# A minibinder on the strands of CcmA

A phenylalanine sat amid the strands that formed this site on CcmA, a cell shape determination protein from unclassified Bacillota, with hydrophobic neighbours nearby and charged residues around the margins. Every complex described here was modelled, and every binding outcome was predicted from those models, not measured.

Target sequence: MFRRNKELASGDRKVDTYIGKGAKVQGTLSVSGTVRVDGFVDGVMEAEKDVIIGEGGLVTASISAVNVTVAGELRGNVEASGRLEIARTGKVLGDVAIASFVVEEGAAFLGKCEMLESGARKPGAWSEPVDSDAPGASE

Starting binder, 92 residues: GKRLEITFEGGKINLKIDDEDYEKYKEIDKKEKTATILVLDKKTGKPLLFMKLDNIDDPKKKTQKAEAIISSEVFKKHKKEIDEFIKKYKKQ

Predicted complex (target, then binder):
Amino acid sequence: MFRRNKELASGDRKVDTYIGKGAKVQGTLSVSGTVRVDGFVDGVMEAEKDVIIGEGGLVTASISAVNVTVAGELRGNVEASGRLEIARTGKVLGDVAIASFVVEEGAAFLGKCEMLESGARKPGAWSEPVDSDAPGASE
Amino acid sequence: GKRLEITFEGGKINLKIDDEDYEKYKEIDKKEKTATILVLDKKTGKPLLFMKLDNIDDPKKKTQKAEAIISSEVFKKHKKEIDEFIKKYKKQ
């Protein structure tokens, strides 16, 4: 897996679609790659890869993606097959269905979450005992 | 900074915490088949995570449904509930 690189003015990942500060989108945004939002979106966002909501981003939308990163404000539901990460400046209000929920100190979340079981990892990558006990401490 | 990761594997919620300065509390309500998890900053007592799990005894579940509250500002709306939970179980 190669690292994503910035193709636009911000971030350290490849971003295929950029909604800049001052931009306003209403409706359905469908992207075959990764989208970053620093502006305003109201409606539905469907990305085949990742959605990044920057600190200036204000999104009222249902989101479908692999990974979602929120440093701005998101009101709506999230379906992510991978992780939802809320940065220290991020705020999320709504319901989420995600495989991993990463929260930095300072982040805000209120809603229902459905934690999806990460399927078996690819064969041969590594093996892990399947009988983990109660929610635990550090690994 | 401080970071918390939550996953669901092997039928259970797993918490991975970057910093050992957190305290974790868990209560199981067998009658309602729910569990409550609270994670606090040890030094400040500030809640980082308050999570309620449903259907903890469902042998067929492939996901874990929960309600979650993160951040002190959002916690203001639920302060009484969080304070009562802390009071009830921290002393035991």

The binder's strand 1 made backbone hydrogen bonds with target Phe101 and Val103, while its strand 6 paired with the stretch from Phe109 to Met115. A binder helix lay over target Ala108 and Leu110.

Each trial was made from, and compared with, the best design so far, called the reference. Swapped residues always belong to the binder, and the residues they touch to the target.

## Strand 6 and the helix, around Phe109

Trial 1 put valine in place of Ala68, which rested against target Phe109 and made a backbone hydrogen bond with Gly111. The swap was predicted to be neutral. Valine kept both contacts and also reached Phe101, so there seemed to be room for a small branched side chain, but little reward.

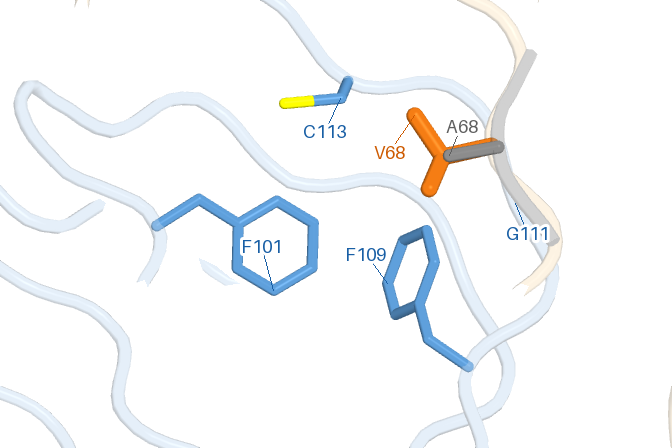
Valine in place of Ala68 is shown with target Phe101, Phe109 and Gly111, the old side chain gray, the new one orange and the target's residues blue. Only one of the repeated predictions is pictured each time, with dashes for its possible hydrogen bonds; only those that persist from model to model count as bonds in the text.

Trial 2 repeated valine in place of Ala68, together with serine in place of Thr63, tyrosine in place of Lys65 and serine in place of Val74. Thr63 had hydrogen-bonded to target Glu114 and touched Leu116, Lys65 had leaned on Glu114, and Val74 had covered Ala108 and Leu110. The variant ranked about level with the reference. Ser63 preserved the threonine's contacts, Tyr65 added a hydrogen bond to Glu114, and Ser74 made no lasting contact. Gains and losses may have cancelled.

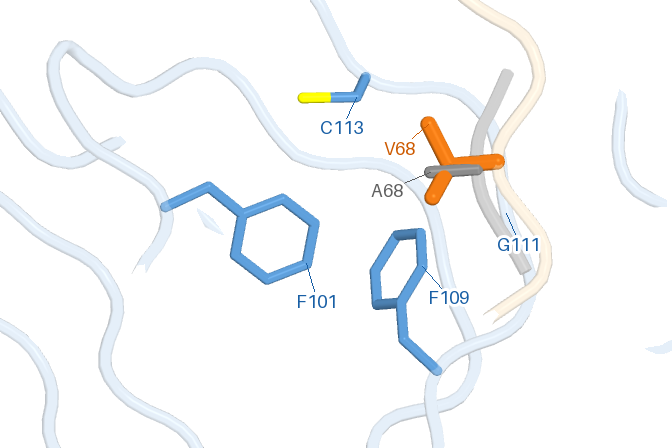
Valine in place of Ala68 appears beside target Phe109 and Gly111, with the old binder laid onto the new pose.

Trial 3 placed phenylalanine alone in place of Val74, over target Ala108 and Leu110. Predicted affinity decreased sharply, and the model found no reliable pose. Perhaps the ring could not be accommodated with the rest of the binder as it stood.

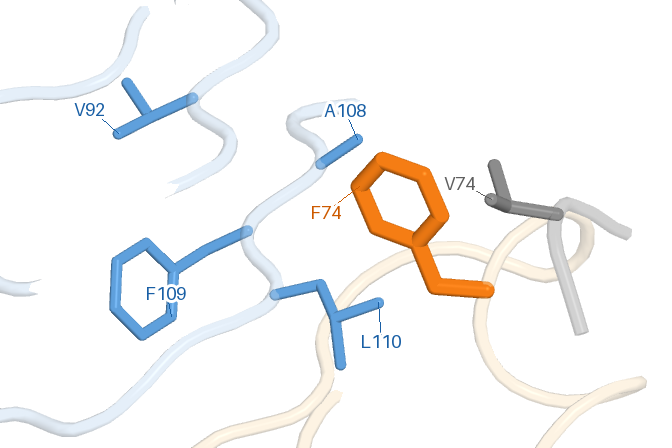
Phenylalanine in place of Val74 is drawn with target Ala108, Phe109 and Leu110.

Trial 4 tried tyrosine in place of His78, a helix residue that only grazed target Leu110. Predicted affinity was essentially unchanged. The larger ring did settle against Leu110, but this contact was probably too peripheral to matter.

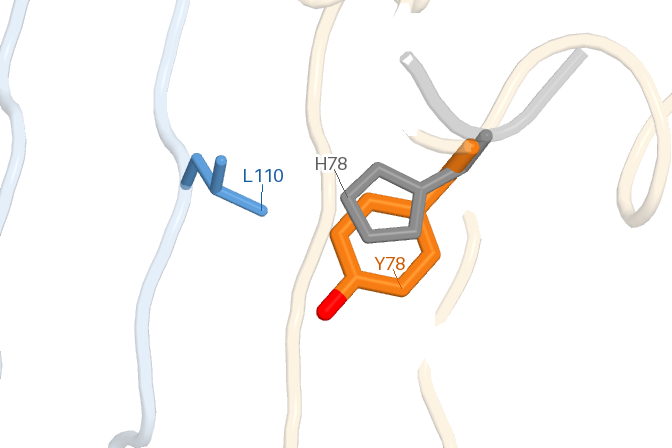
Tyrosine in place of His78 is shown near target Leu110, with the old binder laid onto the new pose.

Trial 5 combined threonine in place of Ile13, methionine in place of Glu67, tyrosine in place of Ala68 and leucine in place of Ile70. Ile13 had touched target Met115, Glu67 had lain against Lys112, and Ala68 against Phe109. Ile70 had nestled among Phe101, Val103 and Phe109. The variant underperformed in silico and had no dependable pose. Crowding by tyrosine and the loss of isoleucine's shape were both plausible causes, but no swap could be singled out.

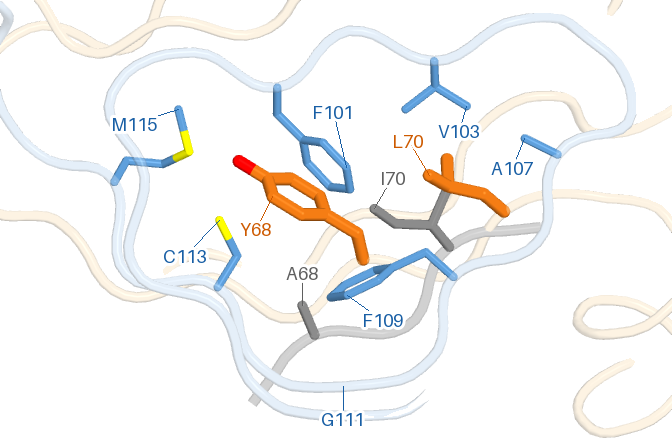
Leucine in place of Ile70 and tyrosine in place of Ala68 are drawn with target Phe101, Val103 and Phe109.

## Strands 1 and 2, by Val103 and Met115

Trial 6 put isoleucine in place of Leu4, whose backbone hydrogen-bonded to target Val103. The design was less likely to bind, by the model, and its pose was uncertain. Isoleucine normally suits a strand, and the contacts did not explain the loss.

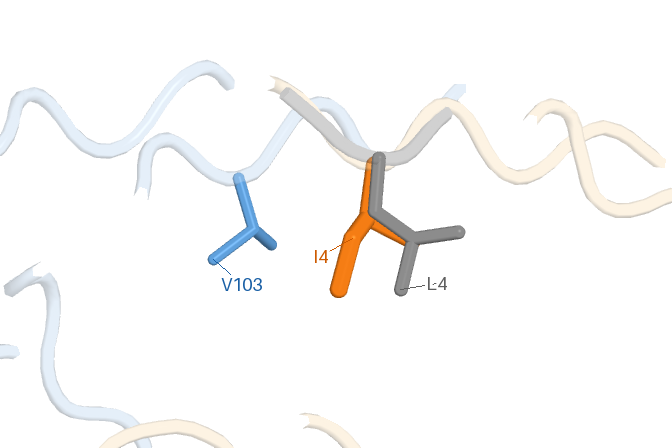
Isoleucine in place of Leu4 appears beside target Val103, with the variant laid onto the earlier pose.

Trial 7 introduced tryptophan in place of Ile13, the strand 2 residue against target Met115. This ranked far worse, with no trustworthy complex. The bulky indole may not have fitted a space suited to a compact aliphatic side chain.

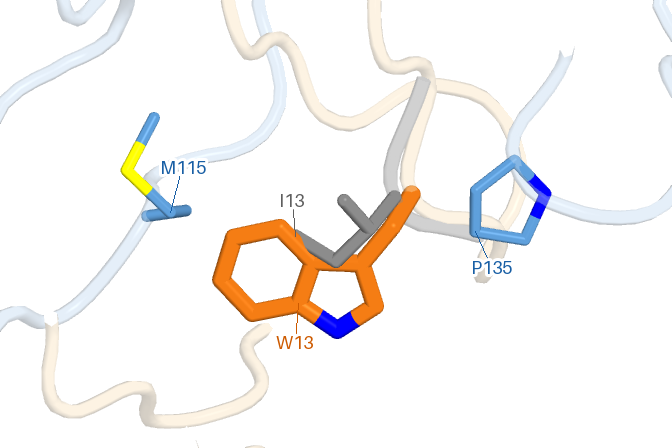
Tryptophan in place of Ile13 is shown with target Met115, the variant laid onto the earlier pose.

Trial 8 used arginine in place of Glu9, which merely brushed target Glu117 and Ser118. The swap was predicted to be strongly deleterious, and no convincing pose emerged. A positive charge near a glutamate might have been expected to help, so the contacts offered no explanation.

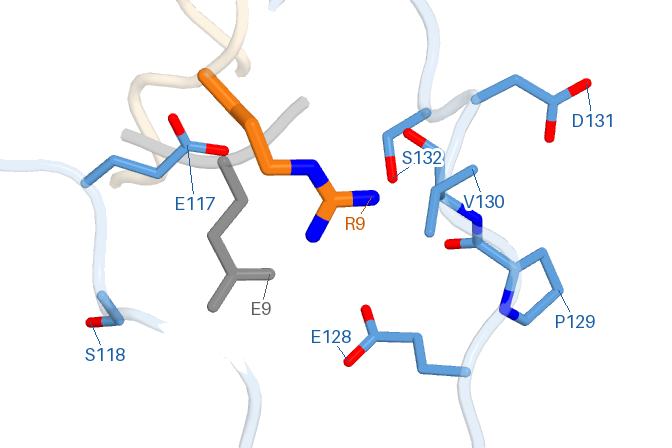
Arginine in place of Glu9 is drawn near target Glu117 and Ser118, with the variant laid onto the earlier pose.

## The Phe109 patch and the binder's periphery

Trial 9 brought together asparagine in place of Asp18, leucine in place of Tyr22, valine in place of Ala68 and phenylalanine in place of Val74. Asp18 had no stable target contact and Tyr22 only skimmed Glu105, while Ala68 sat on Phe109 and Val74 on Ala108 and Leu110. The variant outperformed the reference in silico and replaced it, carrying all four swaps forward.

The pose shifted, and Phe74 now spread across target Lys91, Leu93, Ala108, Phe109 and Leu110, a largely hydrophobic surface well suited to a ring. Val68 kept the alanine's contacts, while Asn18 and Leu22 made no persistent ones. Since Phe74 alone had ranked far worse and Val68 alone had been neutral, the gain apparently depended on the combination, perhaps because the shifted pose made room for the ring.

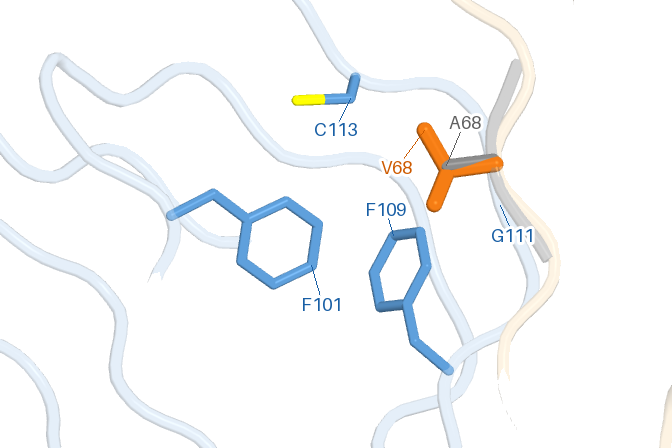
Valine in place of Ala68 is shown with target Phe101, Phe109 and Gly111.

## Strand 1 and the charged margins

Trial 10 returned to isoleucine in place of Leu4, which now touched target Val103 with its side chain as well as its backbone. This time the ranking hardly moved, and the reference stayed. Isoleucine held the hydrogen bond but lost the packing. Set beside trial 6, this suggested that tolerance here depended on the rest of the binder.

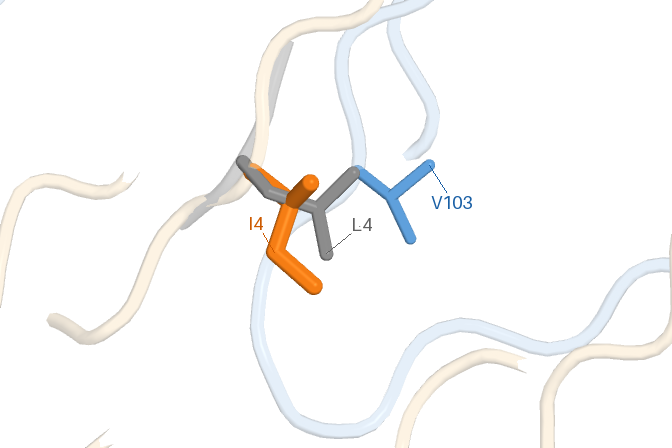
Isoleucine in place of Leu4 is drawn with target Val103, the old binder laid onto the new pose.

Trial 11 put glutamine in place of Phe8, which lay against target Met115 and Glu117. Predicted affinity decreased steeply, and the binder could not be placed reliably. A flexible polar amide was probably a poor substitute for a broad ring covering methionine.

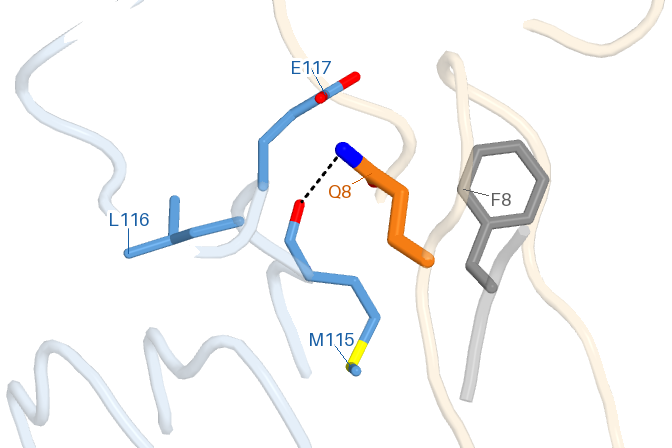
Glutamine in place of Phe8 appears with target Met115, Leu116 and Glu117.

Trial 12 carried arginine in place of Lys2, methionine in place of Phe8, glutamine in place of Glu9 and aspartate in place of Glu73. Lys2 had made a backbone hydrogen bond with target Glu105, Phe8 had covered Met115, Glu9 had grazed Glu117, and Glu73 had formed a salt bridge with Lys91. The variant was much less likely to bind, by the model, and lacked a settled pose. Losing the ring again may have contributed, as may aspartate's shorter reach.

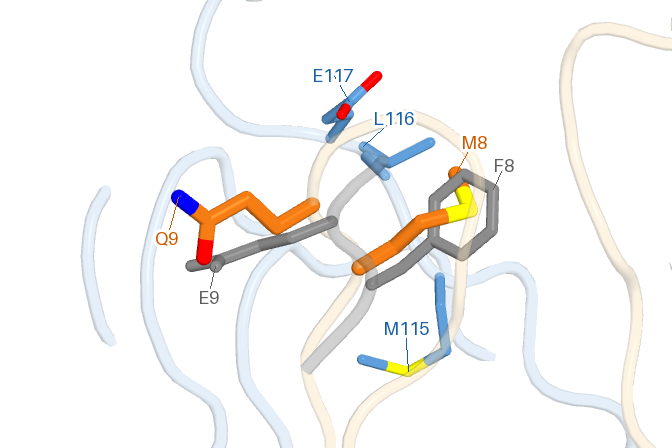
Methionine in place of Phe8 and glutamine in place of Glu9 are shown near target Met115 and Glu117, with the variant laid onto the earlier pose.

Trial 13 had glutamate in place of Arg3, phenylalanine in place of Leu4, tyrosine in place of Glu9 and histidine in place of Glu73. Arg3 had formed a salt bridge with target Glu85 and touched Val102, though it also lay near the like-charged Arg83. Leu4 had paired with Val103, Glu9 had brushed Glu117, and Glu73 had bridged to Lys91. The design ranked far worse, without a credible pose. Removing the charges behind both salt bridges was a likely cause, though the swaps could not be separated.

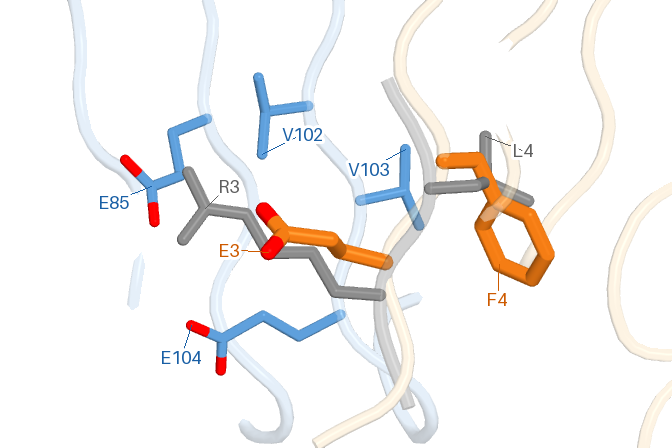
Glutamate in place of Arg3 and phenylalanine in place of Leu4 are drawn with target Glu85, Val102 and Val103, the variant laid onto the earlier pose.

## The loop beside Ala108

Trial 14 put glycine in place of Ser71, which rested on target Ala108 in the loop between strand 6 and the helix. Predicted affinity increased greatly, and this design became the reference. Glycine made only glancing contact with Ala107 and Ala108, so its own contacts did not account for the gain. Its backbone freedom and lack of a side chain may have eased the turn, letting binder Ile70 and Phe74 seat better on either side.

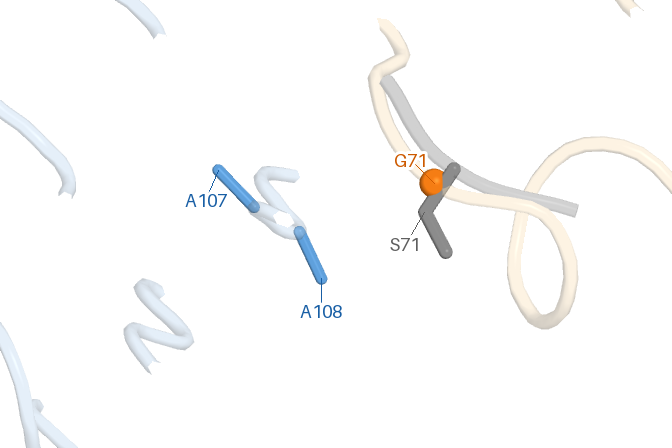
Glycine in place of Ser71 is shown beside target Ala107 and Ala108, with the old binder laid onto the new pose.

## Strand 1, facing Glu85

Trial 15 combined histidine in place of Arg3, glutamine in place of Leu4, serine in place of Thr7 and glycine in place of Glu67. Arg3 had bridged to target Glu85 and leaned on Glu104, Leu4 had touched Val103, Thr7 had met Ser100, and Glu67 had skimmed Gly111 and Lys112. The set was predicted to be strongly deleterious and gave no reliable pose. It probably gave up both a salt bridge and hydrophobic packing, and glycine tends to destabilize strands.

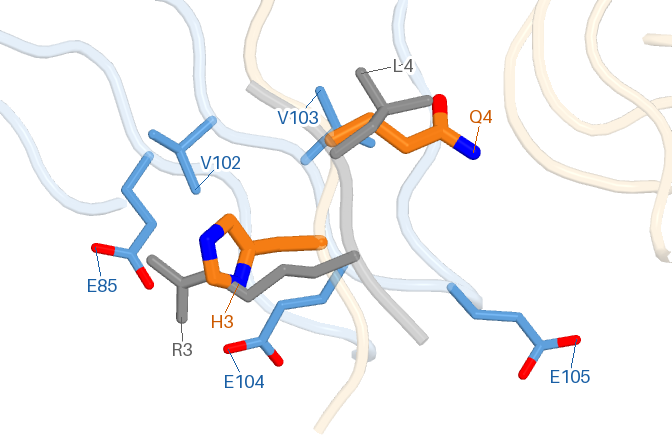
Histidine in place of Arg3 and glutamine in place of Leu4 appear with target Glu85, Val103 and Glu104, the variant laid onto the earlier pose.

Trial 16 tested glutamine alone in place of Arg3, the partner of target Glu85 and Glu104. It underperformed badly in silico. Gln3 lay against Val102 with no salt bridge, and the pose shifted. Binder Ile69 gained contact with target Leu110, but Leu4 lost its packing on Val103 and Phe8 its packing on Leu116. Arginine's charge and reach seemed to anchor the strand, which also fitted the trials with glutamate and histidine here.

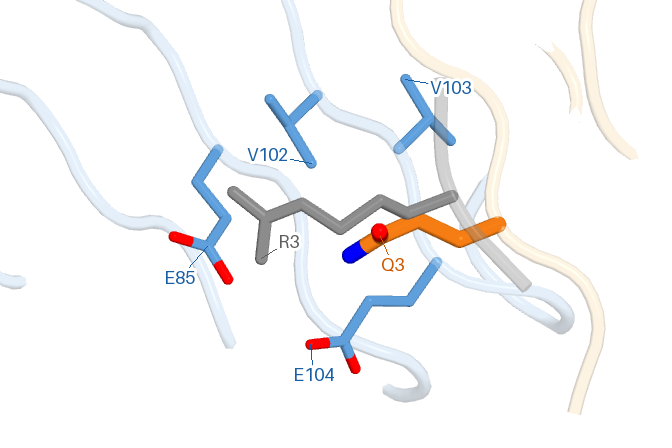
Glutamine in place of Arg3 is drawn with target Glu85, Val102 and Glu104.

## What the target wants

The best design came from trial 14. It carried Asn18, Leu22, Val68, Gly71 and Phe74, ranked far better than the start, and had a confidently predicted interface.

Final binder: GKRLEITFEGGKINLKINDEDLEKYKEIDKKEKTATILVLDKKTGKPLLFMKLDNIDDPKKKTQKAEVIIGSEFFKKHKKEIDEFIKKYKKQ

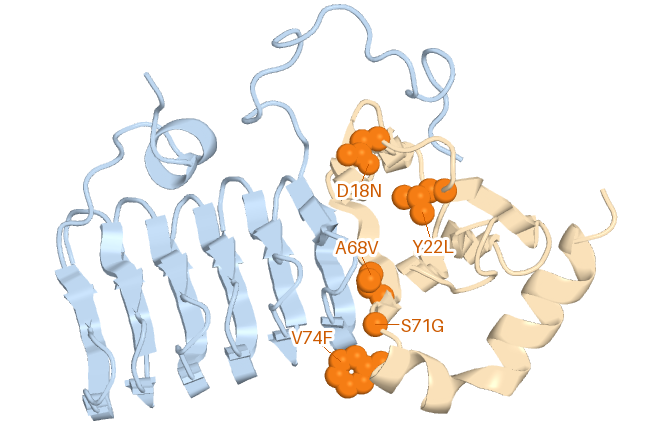
The whole final complex is shown with the target pale blue, the binder pale orange and the side chains that differ from the start as orange spheres.

The predictions favored a binder that paired its backbone with both target strands and covered the hydrophobic residues along them. That meant Ile70 and a small residue at 68 against target Phe109, leucine at 4 against Val103, and an aromatic ring at 8 with a compact aliphatic residue at 13 over Met115. Phenylalanine at 74 was favored only alongside its companion swaps. The clearest individual preferences included glycine at binder position 71 and arginine at 3, facing target Glu85. Binder Glu73 kept its bridge to target Lys91, though it was never tested alone.

The predictions argued against removing the positive charge at 3, or putting glutamine at 8, arginine at 9 or tryptophan at 13. Added contacts at 68 or 78 brought no predicted benefit by themselves, and a swap's ranking in one background did not always carry over to another.